# Fitting a nanobody to a bacterial PH domain

A binding site that mixes greasy side chains, charged groups and exposed backbone poses a chemical problem: a binder has to cover the first without leaving the others short of partners. The target here, a PH domain-containing protein from Bacillales (possibly a single domain of it), presented such a site to a nanobody. All structures and changes in binding were computed, and none was checked by experiment.

Target sequence: MRVIAEQPYVKVERYIALTGKHYIEDDRTLYLCTDRILSKYHEFPLEIVWDVSYRRVGPRGGLLYLHTKKGVNVYTVKESPEQFIEAFRNVK

Starting nanobody: DVQLQASGGGSVQAGGSLRLSCVASQNITRFAMLGWYRQVPGSQRERVALIILGNFLLAGSVEGRFTISRDNAKNSIYLQMNNLKPEDSAVYYCRAEGSLSYWGQGTQVTVSS

Modelled complex:
């Protein structure tokens, strides 16, 4: 299947060590394809994805929301997802 | 530690075909993502083809010309490249990703007009 657009995101995990609380960022990507959105561990058929929206948080980053039949999935992004959202709406 | 060995590159004329191979030192069924990327000097690596959750993804620029495949018994992934164009010239890298990401050393593909 063809990849129409992609959106980098980060998975932020918190852990506690002897030196206090720490954060790890795992770089990942959402892939918009003709009939689904894919990431390393998740698959969303487009028929269950109602909308994709974005809220800016801070100077450069923000939150990308996948609004699905089964709930909302939230992704931390460091770059504006405008192109990804536009591409999603074009294949909807 | 995971090692990936890419091979099968070379020089061909436009319209020709090549088949790239990438052999992993571990069982490839353990990786969430497998694929091929390419890079020309001065640019970032770009995605060519991926296998994610049993889905076979192709970049729009190579759809219909390239095919990604895997052979679990040989711990290998392949990129069949048909109808090659000069803009396909690059170093091709295979990638395997689970919790960590591993890259092959690359194989040069050169397509002359």
């Amino acid at each position: 299947m063809r990849v129409i657009a992609e959106q980098p995101y980060v998975k932020v995990e918190r852990y506690i060590a002897l030196t206090g609380k720490h954060y790890i960022e795992d770089d990942r990507t959402l892939y918009l394809c003709t009939d689904r959105i894919l990431s390393k561990y998740h698959e969303f058929p487009l028929e269950i994805v109602w909308d994709v929206s974005y809220r800016r948080v801070g100077p450069r980053g923000g939150l990308l929301y996948l609004h699905t039949k089964k709930g909302v999935n939230v992704y931390t992004v460091k770059e504006s997802p405008e192109q990804f959202i536009e591409a999603f709406r074009n294949v909807k | 530690d995971v090692q990936l060995q890419a091979s099968g590159g070379g020089s061909v004329q436009a319209g020709g075909s090549l088949r790239l191979s990438c052999v992993a030192s571990q069982n490839i069924t353990r990786f969430a993502m497998l694929g091929w990327y390419r890079q020309v000097p001065g640019s970032q690596r770009e995605r060519v083809a991926l296998i994610i959750l049993g889905n076979f993804l192709l970049a729009g620029s190579v759809e219909g010309r390239f095919t990604i495949s895997r052979d679990n018994a040989k711990n290998s992934i392949y990129l069949q490249m048909n109808n090659l164009k000069p803009e396909d010239s690059a170093v091709y890298y295979c990638r395997a990703e689970g919790s960590l990401s591993y890259w092959g050393q690359g194989t040069q593909v050169t397509v002359s007009s």

Residues are numbered sequentially along each chain, without an antibody numbering scheme. At the start, the binder's CDR2 ran alongside target M1 and V3 and reached across Y31, C33 and L38, while CDR1 and CDR3 met the target loop carrying K40. Each mutant added a pair of binder edits to the best design so far.

## CDR2 and the contacts around target K40

For the L57P and E97Y mutant, the interface was predicted to bind far worse than in the starting design. Binder L57 had rested against target M1, V3, Y31, C33 and L38, and binder E97 had formed a salt bridge with target K40. The mutant could not be placed reliably. Proline may have distorted the backbone, and tyrosine removed a charge, but their effects could not be separated.

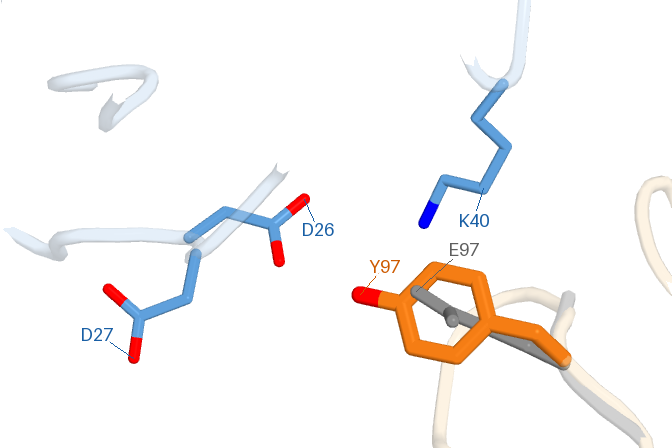
E97Y, laid onto the earlier design's pose near target D26, D27 and K40, with the old side chain gray, the new one orange and target residues blue. Throughout, dashed lines are the polar contacts of just the one model drawn; the text goes by what most predictions agree on, which may be fewer bonds.

Swapping in L53F and L58V left a weaker predicted binder. F53 kept the leucine's contacts with target Y41 and H42 and added K40, while V58 preserved the backbone hydrogen bonds to target M1 and V3. Binder I52 gained target L38 and S39, but binder L57 lost target Y31. The new contacts may have come at the cost of a better fit nearby.

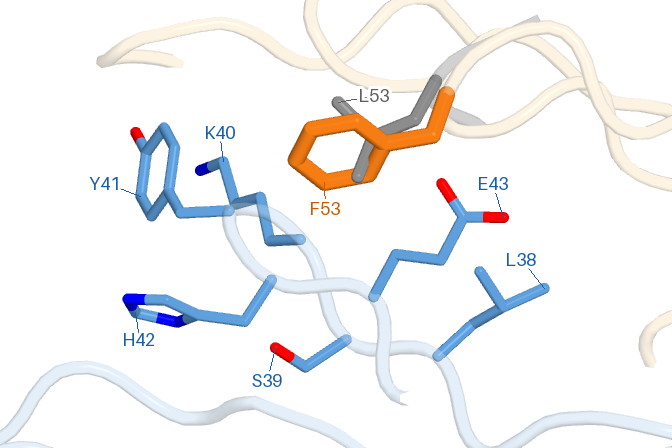
L53F beside target K40, Y41 and H42.

The G98T and S99Q mutant was expected to bind about as tightly as the starting design. T98 kept the hydrogen bond to target K40, understandably for a bond made through backbone. Q99 only grazed target D26 and K40, where serine had made no lasting contact, and target K40 exchanged binder M33 for L53 as a packing partner.

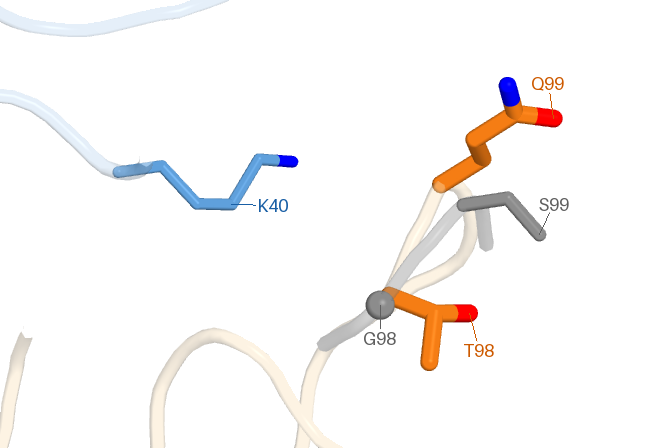
G98T and S99Q beside target K40.

The binder with L53Y and L57Y was predicted to bind far less avidly. No dependable arrangement emerged to replace the contacts of either leucine. Tyrosine is longer, more rigid and polar at its tip, so it may have fitted poorly against target V3 and Y31, against target Y41 and H42, or in both places.

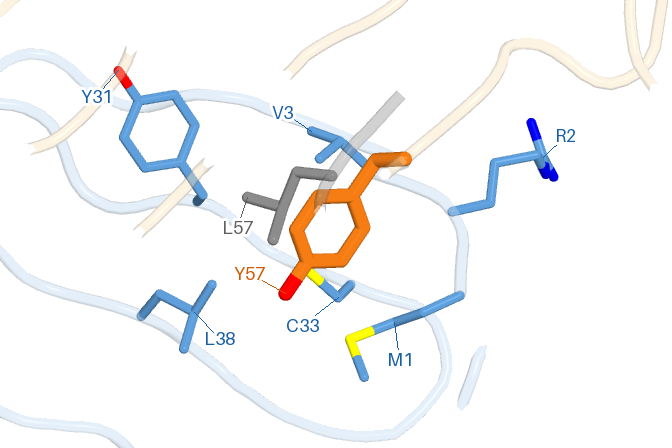
L57Y among target M1, V3, Y31, C33 and L38.

When L57I and E97N were put into the binder, computed affinity roughly held. I57 retained target M1, V3, Y31 and C33 while losing L38, and N97 replaced the salt bridge to target K40 with a hydrogen bond. Neither lost interaction appeared indispensable in this combination. The edits were not carried forward.

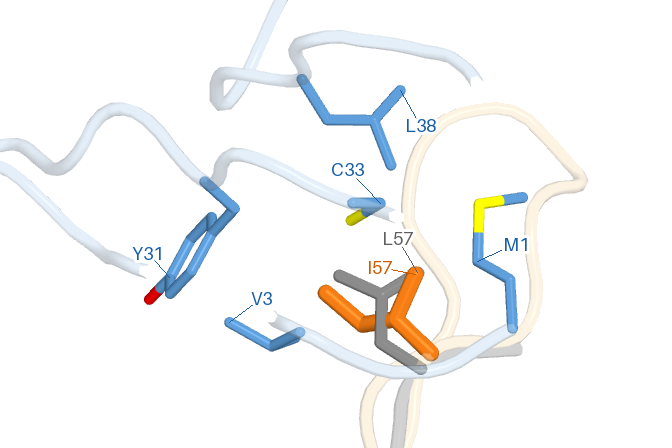
L57I among target M1, V3, Y31, C33 and L38.

For L53R with L57Y, the prediction was greatly reduced binding. Both leucines had lain against the target, and without them the complex could not be modelled with confidence. L57Y had now fared badly with two different partners, which cast suspicion on it, although binder position 53 had changed each time too.

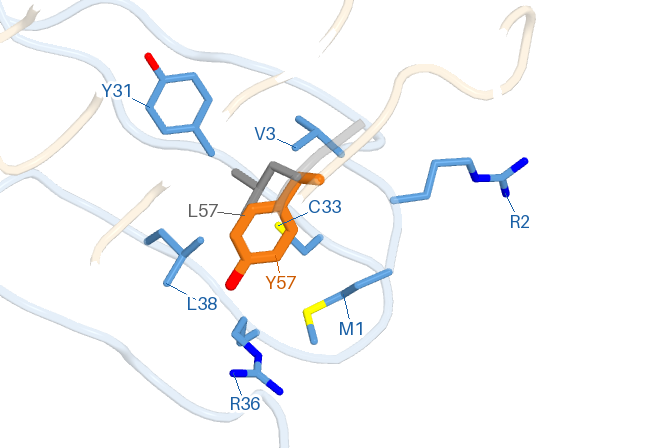
L57Y with target M1, V3, Y31, C33, R36 and L38.

The interface of the A32K and L57R mutant was predicted to bind far worse, and its geometry remained uncertain. Binder A32 had sat against target K40 and Y41, where a lysine could meet crowding and repulsion. Arginine at binder position 57 would bring a charge into a largely nonpolar patch. Either could have caused the loss.

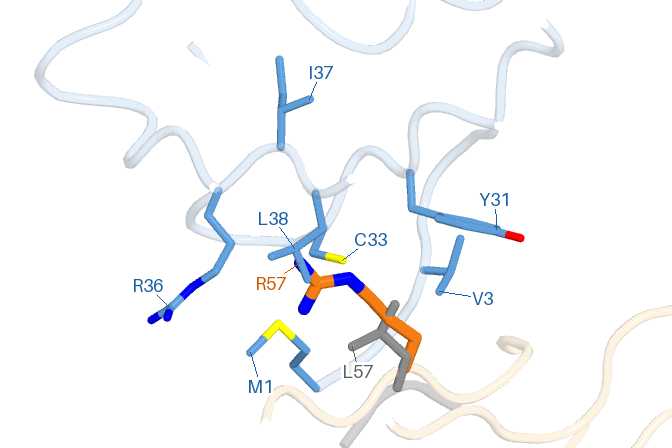
L57R, laid onto the earlier design's pose, with target M1, V3, Y31, C33, R36 and L38.

Introducing L57I and L58V left an about equally good binder in the prediction. I57 covered target M1, V3 and Y31 but no longer C33 or L38, V58 kept its backbone bonds, and binder G98 gained a backbone hydrogen bond to target Y41. The tolerance of valine here suggested, without proving, that L53F had been the costly half of the earlier pair.

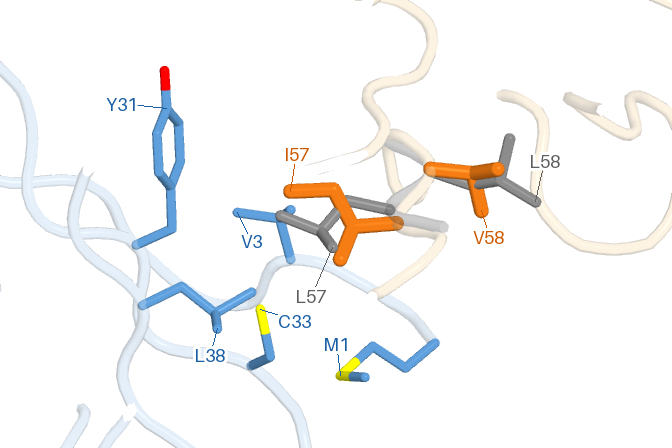
L57I and L58V with target M1, V3, Y31, C33 and L38.

The G98N and S99A mutant was expected to hold the target about as tightly as the starting design, which remained the best so far. The backbone bond from binder position 98 to target K40 survived again, and A99 merely brushed target Y41. Binder L53 once more replaced M33 against target K40. These CDR3 side chains seemed to contribute little.

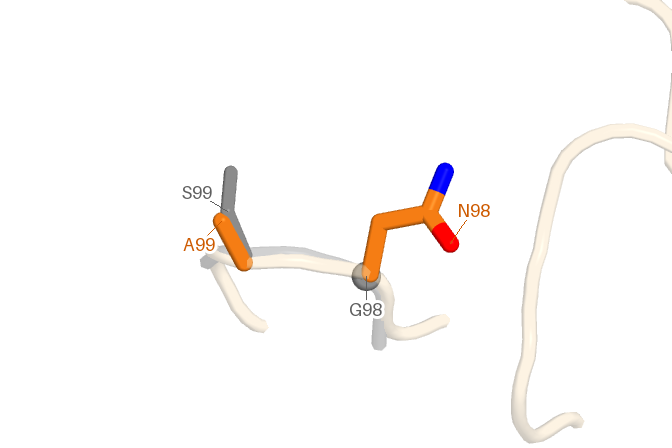
The binder edits G98N and S99A.

## The target's N-terminus and neighbouring strands

The binder with F56N and L57I was predicted to bind more avidly, and it became the best design so far. N56 kept the backbone hydrogen bond to target M1, and I57 lay against target M1, V3, Y31 and C33, without L38. Earlier pairs containing L57I had been neutral, which pointed toward F56N or the combination, but the contacts did not explain the gain. Both edits were carried forward.

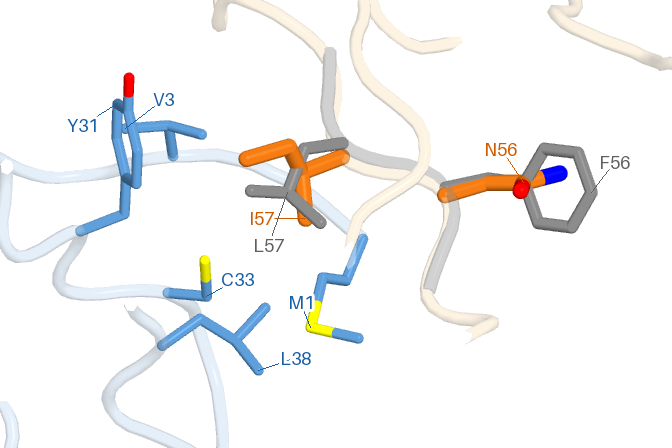
L57I and F56N with target M1, V3, Y31, C33 and L38.

When N56D and L58K were added to that design, computed affinity fell sharply. Both positions had paired their backbone with the target's, 56 with M1 and 58 with M1 and V3. The mutant had no trustworthy placement. Charged side chains might have disturbed this pairing, although the old contacts offered no specific reason.

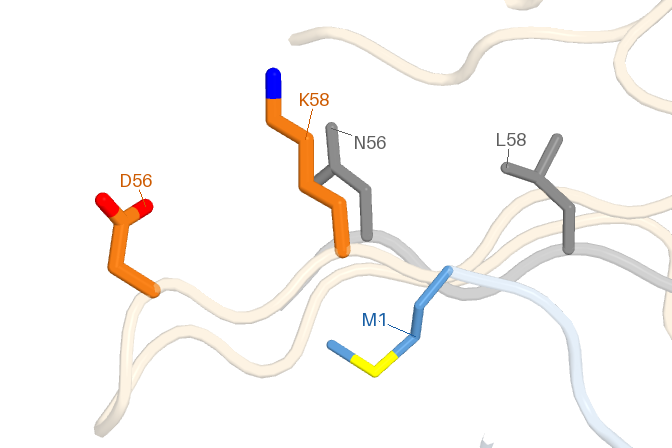
L58K and N56D, laid onto the earlier design's pose, near target M1.

For N55Y with L58Y, the prediction was enhanced binding, and both edits were kept. In the preceding design, binder N55 had touched target M1 and L38 and hydrogen-bonded to R36 and E43. Y55 preserved all of this and also packed against target R36 and E43, plausibly because tyrosine combines a broad ring with a bonding hydroxyl. Binder I52 gained target S39, and binder L53 gained target K40 and E43. Y58 made the same backbone bonds as leucine, and its share of the improvement was unknown.

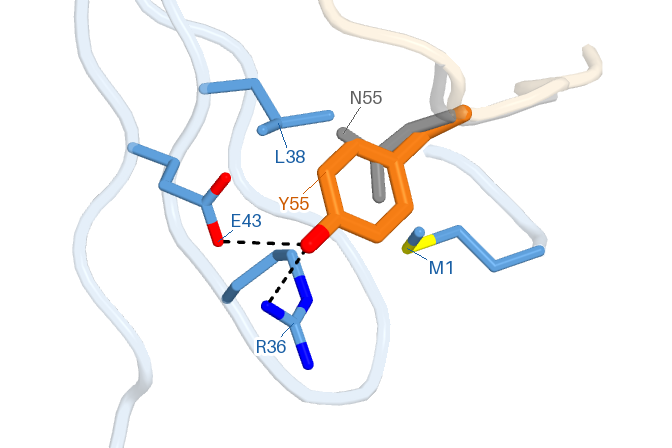
N55Y among target M1, R36, L38 and E43.

For the I52W and I57K mutant, the interface was predicted to bind far worse than in the best design so far. Binder I52 had fitted against target Y31, S39 and K40, and binder I57 had shared target Y31 with it. No convincing complex was obtained. Tryptophan may have been too bulky, and lysine would have paid a price for shedding water on a nonpolar surface.

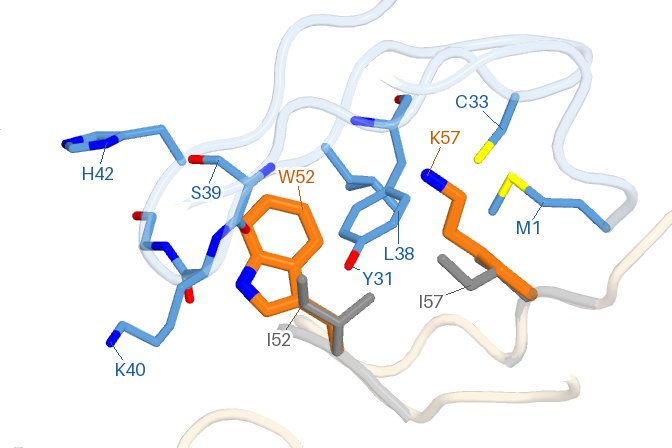
I52W and I57K, laid onto the earlier design's pose, with target M1, Y31, C33, L38, S39 and K40.

## The target surface from Y31 to E43

Swapping in M33F and S99K produced a stronger predicted binder, and both edits were carried forward. Binder M33 had only skimmed target Y31, whereas F33 packed against target K40. K99 lightly touched target K40, much as serine had touched Y41. A ring lying against the target lysine's hydrocarbon stem could account for the gain, but neither edit was tested alone. The improvement came even though binder I52 lost target S39 and K40, binder L53 lost target K40, and binder E97 lay near the like charge of target D26.

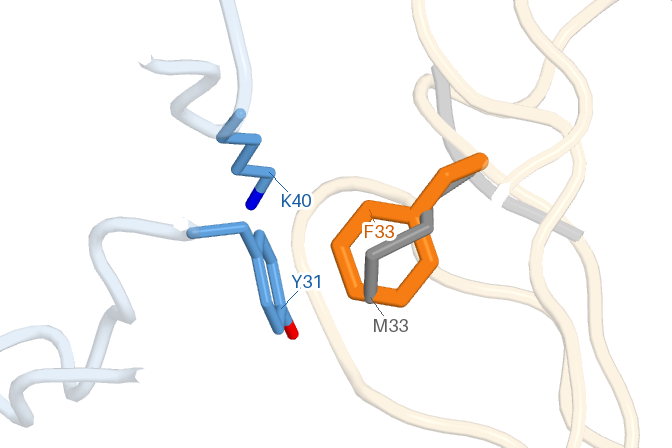
M33F with target Y31 and K40.

The Y55F and G98K mutant was expected to bind about as tightly as this new best design, and it was not adopted. F55 kept the packing against target M1, R36, L38 and E43 but gave up the hydrogen bonds. K98 retained the backbone bond to target K40, and binder E97 no longer lay close to target D26. The ring at 55 thus seemed more important than its hydroxyl, unless the accompanying changes masked a loss.

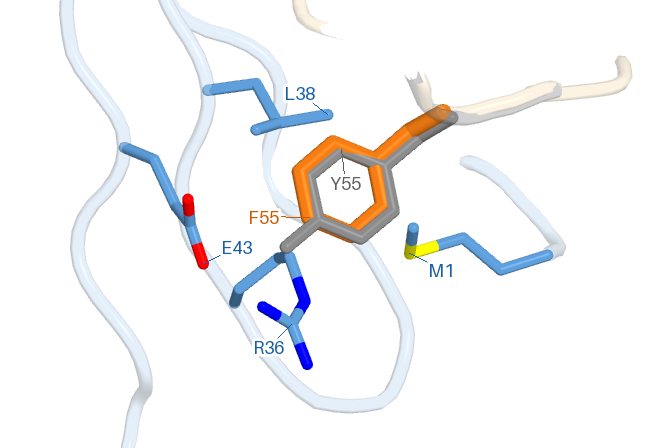
Y55F among target M1, R36, L38 and E43.

The binder with L53N and Y55L was predicted to bind far less avidly, and its position on the target was unresolved. Binder L53 had covered target Y41, H42 and E43, while binder Y55 had bridged target R36 and E43. Making one residue polar and the other smaller probably removed too much packing from this side of the site.

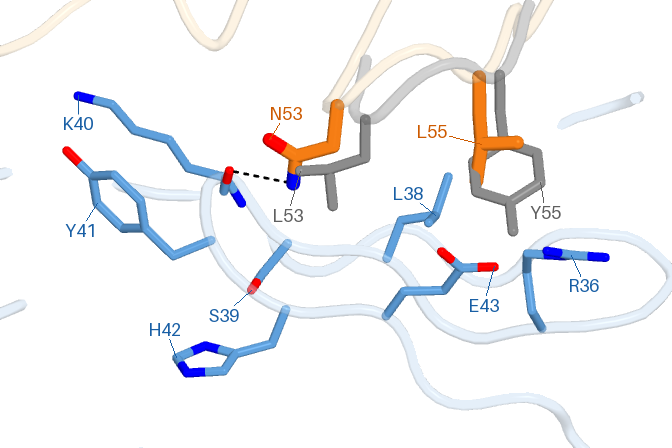
Y55L and L53N with target R36, L38, Y41, H42 and E43.

With N56G and I57K in the binder, computed affinity dropped steeply. No new contacts could be assigned reliably. Glycine may have loosened the backbone that paired with target M1, and lysine again replaced the hydrocarbon facing target V3, Y31 and C33. The result agreed with the earlier mutants that carried a charge at binder position 57.

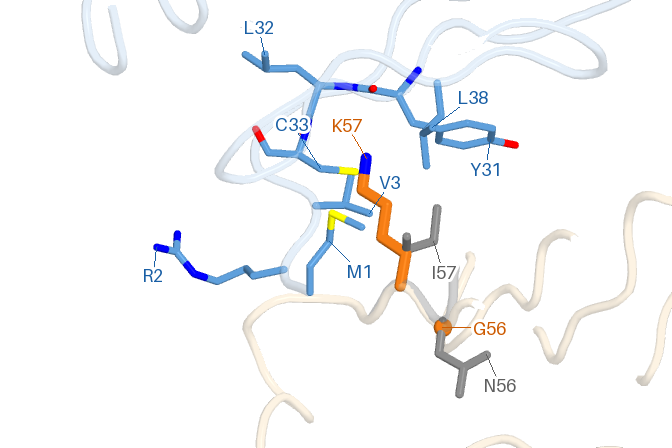
I57K and N56G, laid onto the earlier design's pose, with target M1, V3, Y31, C33 and L38.

For L53W with I57H, the prediction was a large reduction in binding, with no well-defined complex. Both edits replaced branched aliphatic side chains with rings, one facing target Y41, H42 and E43 and the other the patch around target V3. Every mutant with an aromatic ring at either position had lost ground, suggesting that shape mattered as well as greasiness.

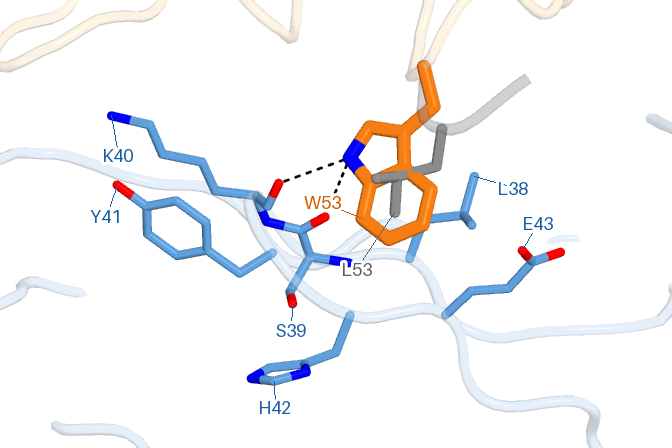
L53W with target K40, Y41, H42 and E43.

The interface of the Y55K and K99N mutant was predicted to bind far worse. K55 still touched target M1 and formed a salt bridge with E43, but it lost the packing against target R36, L38 and E43 and brought its positive charge close to R36. N99 remained marginal, near target K40 and Y41, and binder A32 lost target K40. The new salt bridge apparently could not offset the repulsion and lost packing.

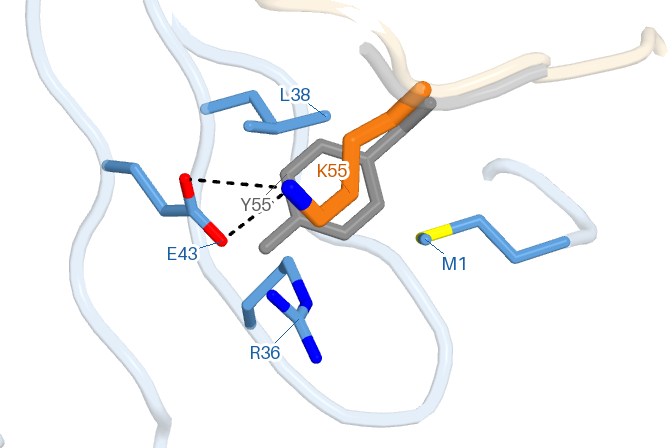
Y55K among target M1, R36, L38 and E43.

## The interface as a whole

The best design overall carried M33F, N55Y, F56N, L57I, L58Y and S99K. It was predicted to bind far better than the starting nanobody, and its interface was modelled with confidence.

Final nanobody: DVQLQASGGGSVQAGGSLRLSCVASQNITRFAFLGWYRQVPGSQRERVALIILGYNIYAGSVEGRFTISRDNAKNSIYLQMNNLKPEDSAVYYCRAEGKLSYWGQGTQVTVSS

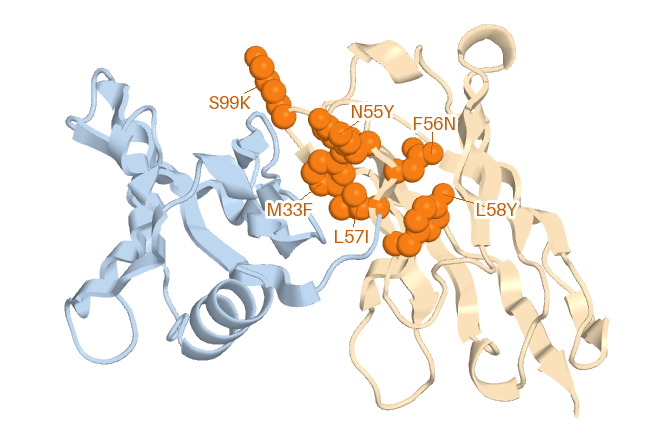
The whole final complex, with the target pale blue, the binder pale orange and the side chains that differ from the start as orange spheres.

The predictions favored an interface built around CDR2, with leucine or isoleucine at binder position 57 against target M1, V3, Y31 and C33. On either side, binder positions 56 and 58 paired with the target's backbone, and asparagine and tyrosine there belonged to the best combination. Binder position 55 did best with an aromatic ring across target M1, R36, L38 and E43, and position 53 with leucine against target Y41 and H42.

Around target K40, the favored design kept a small residue at binder position 32 and combined F33 with K99. Binder positions 98 and 99 accepted varied side chains, and 97 tolerated asparagine in place of glutamate. Binder L50 and I52 covered target Y31, while framework residues R47 and E63, which were never edited, formed salt bridges with target E6 and R2 respectively.

The predictions argued most consistently against proline, aromatic rings or positive charge at binder position 57. They also disfavored replacing binder L53, placing lysine at 55, and charging 56 and 58 together. Because all edits came in pairs, these preferences were inferences from recurring patterns. Together they favored a binder that preserved the backbone pairing and covered the adjoining surface with closely fitting, uncharged side chains.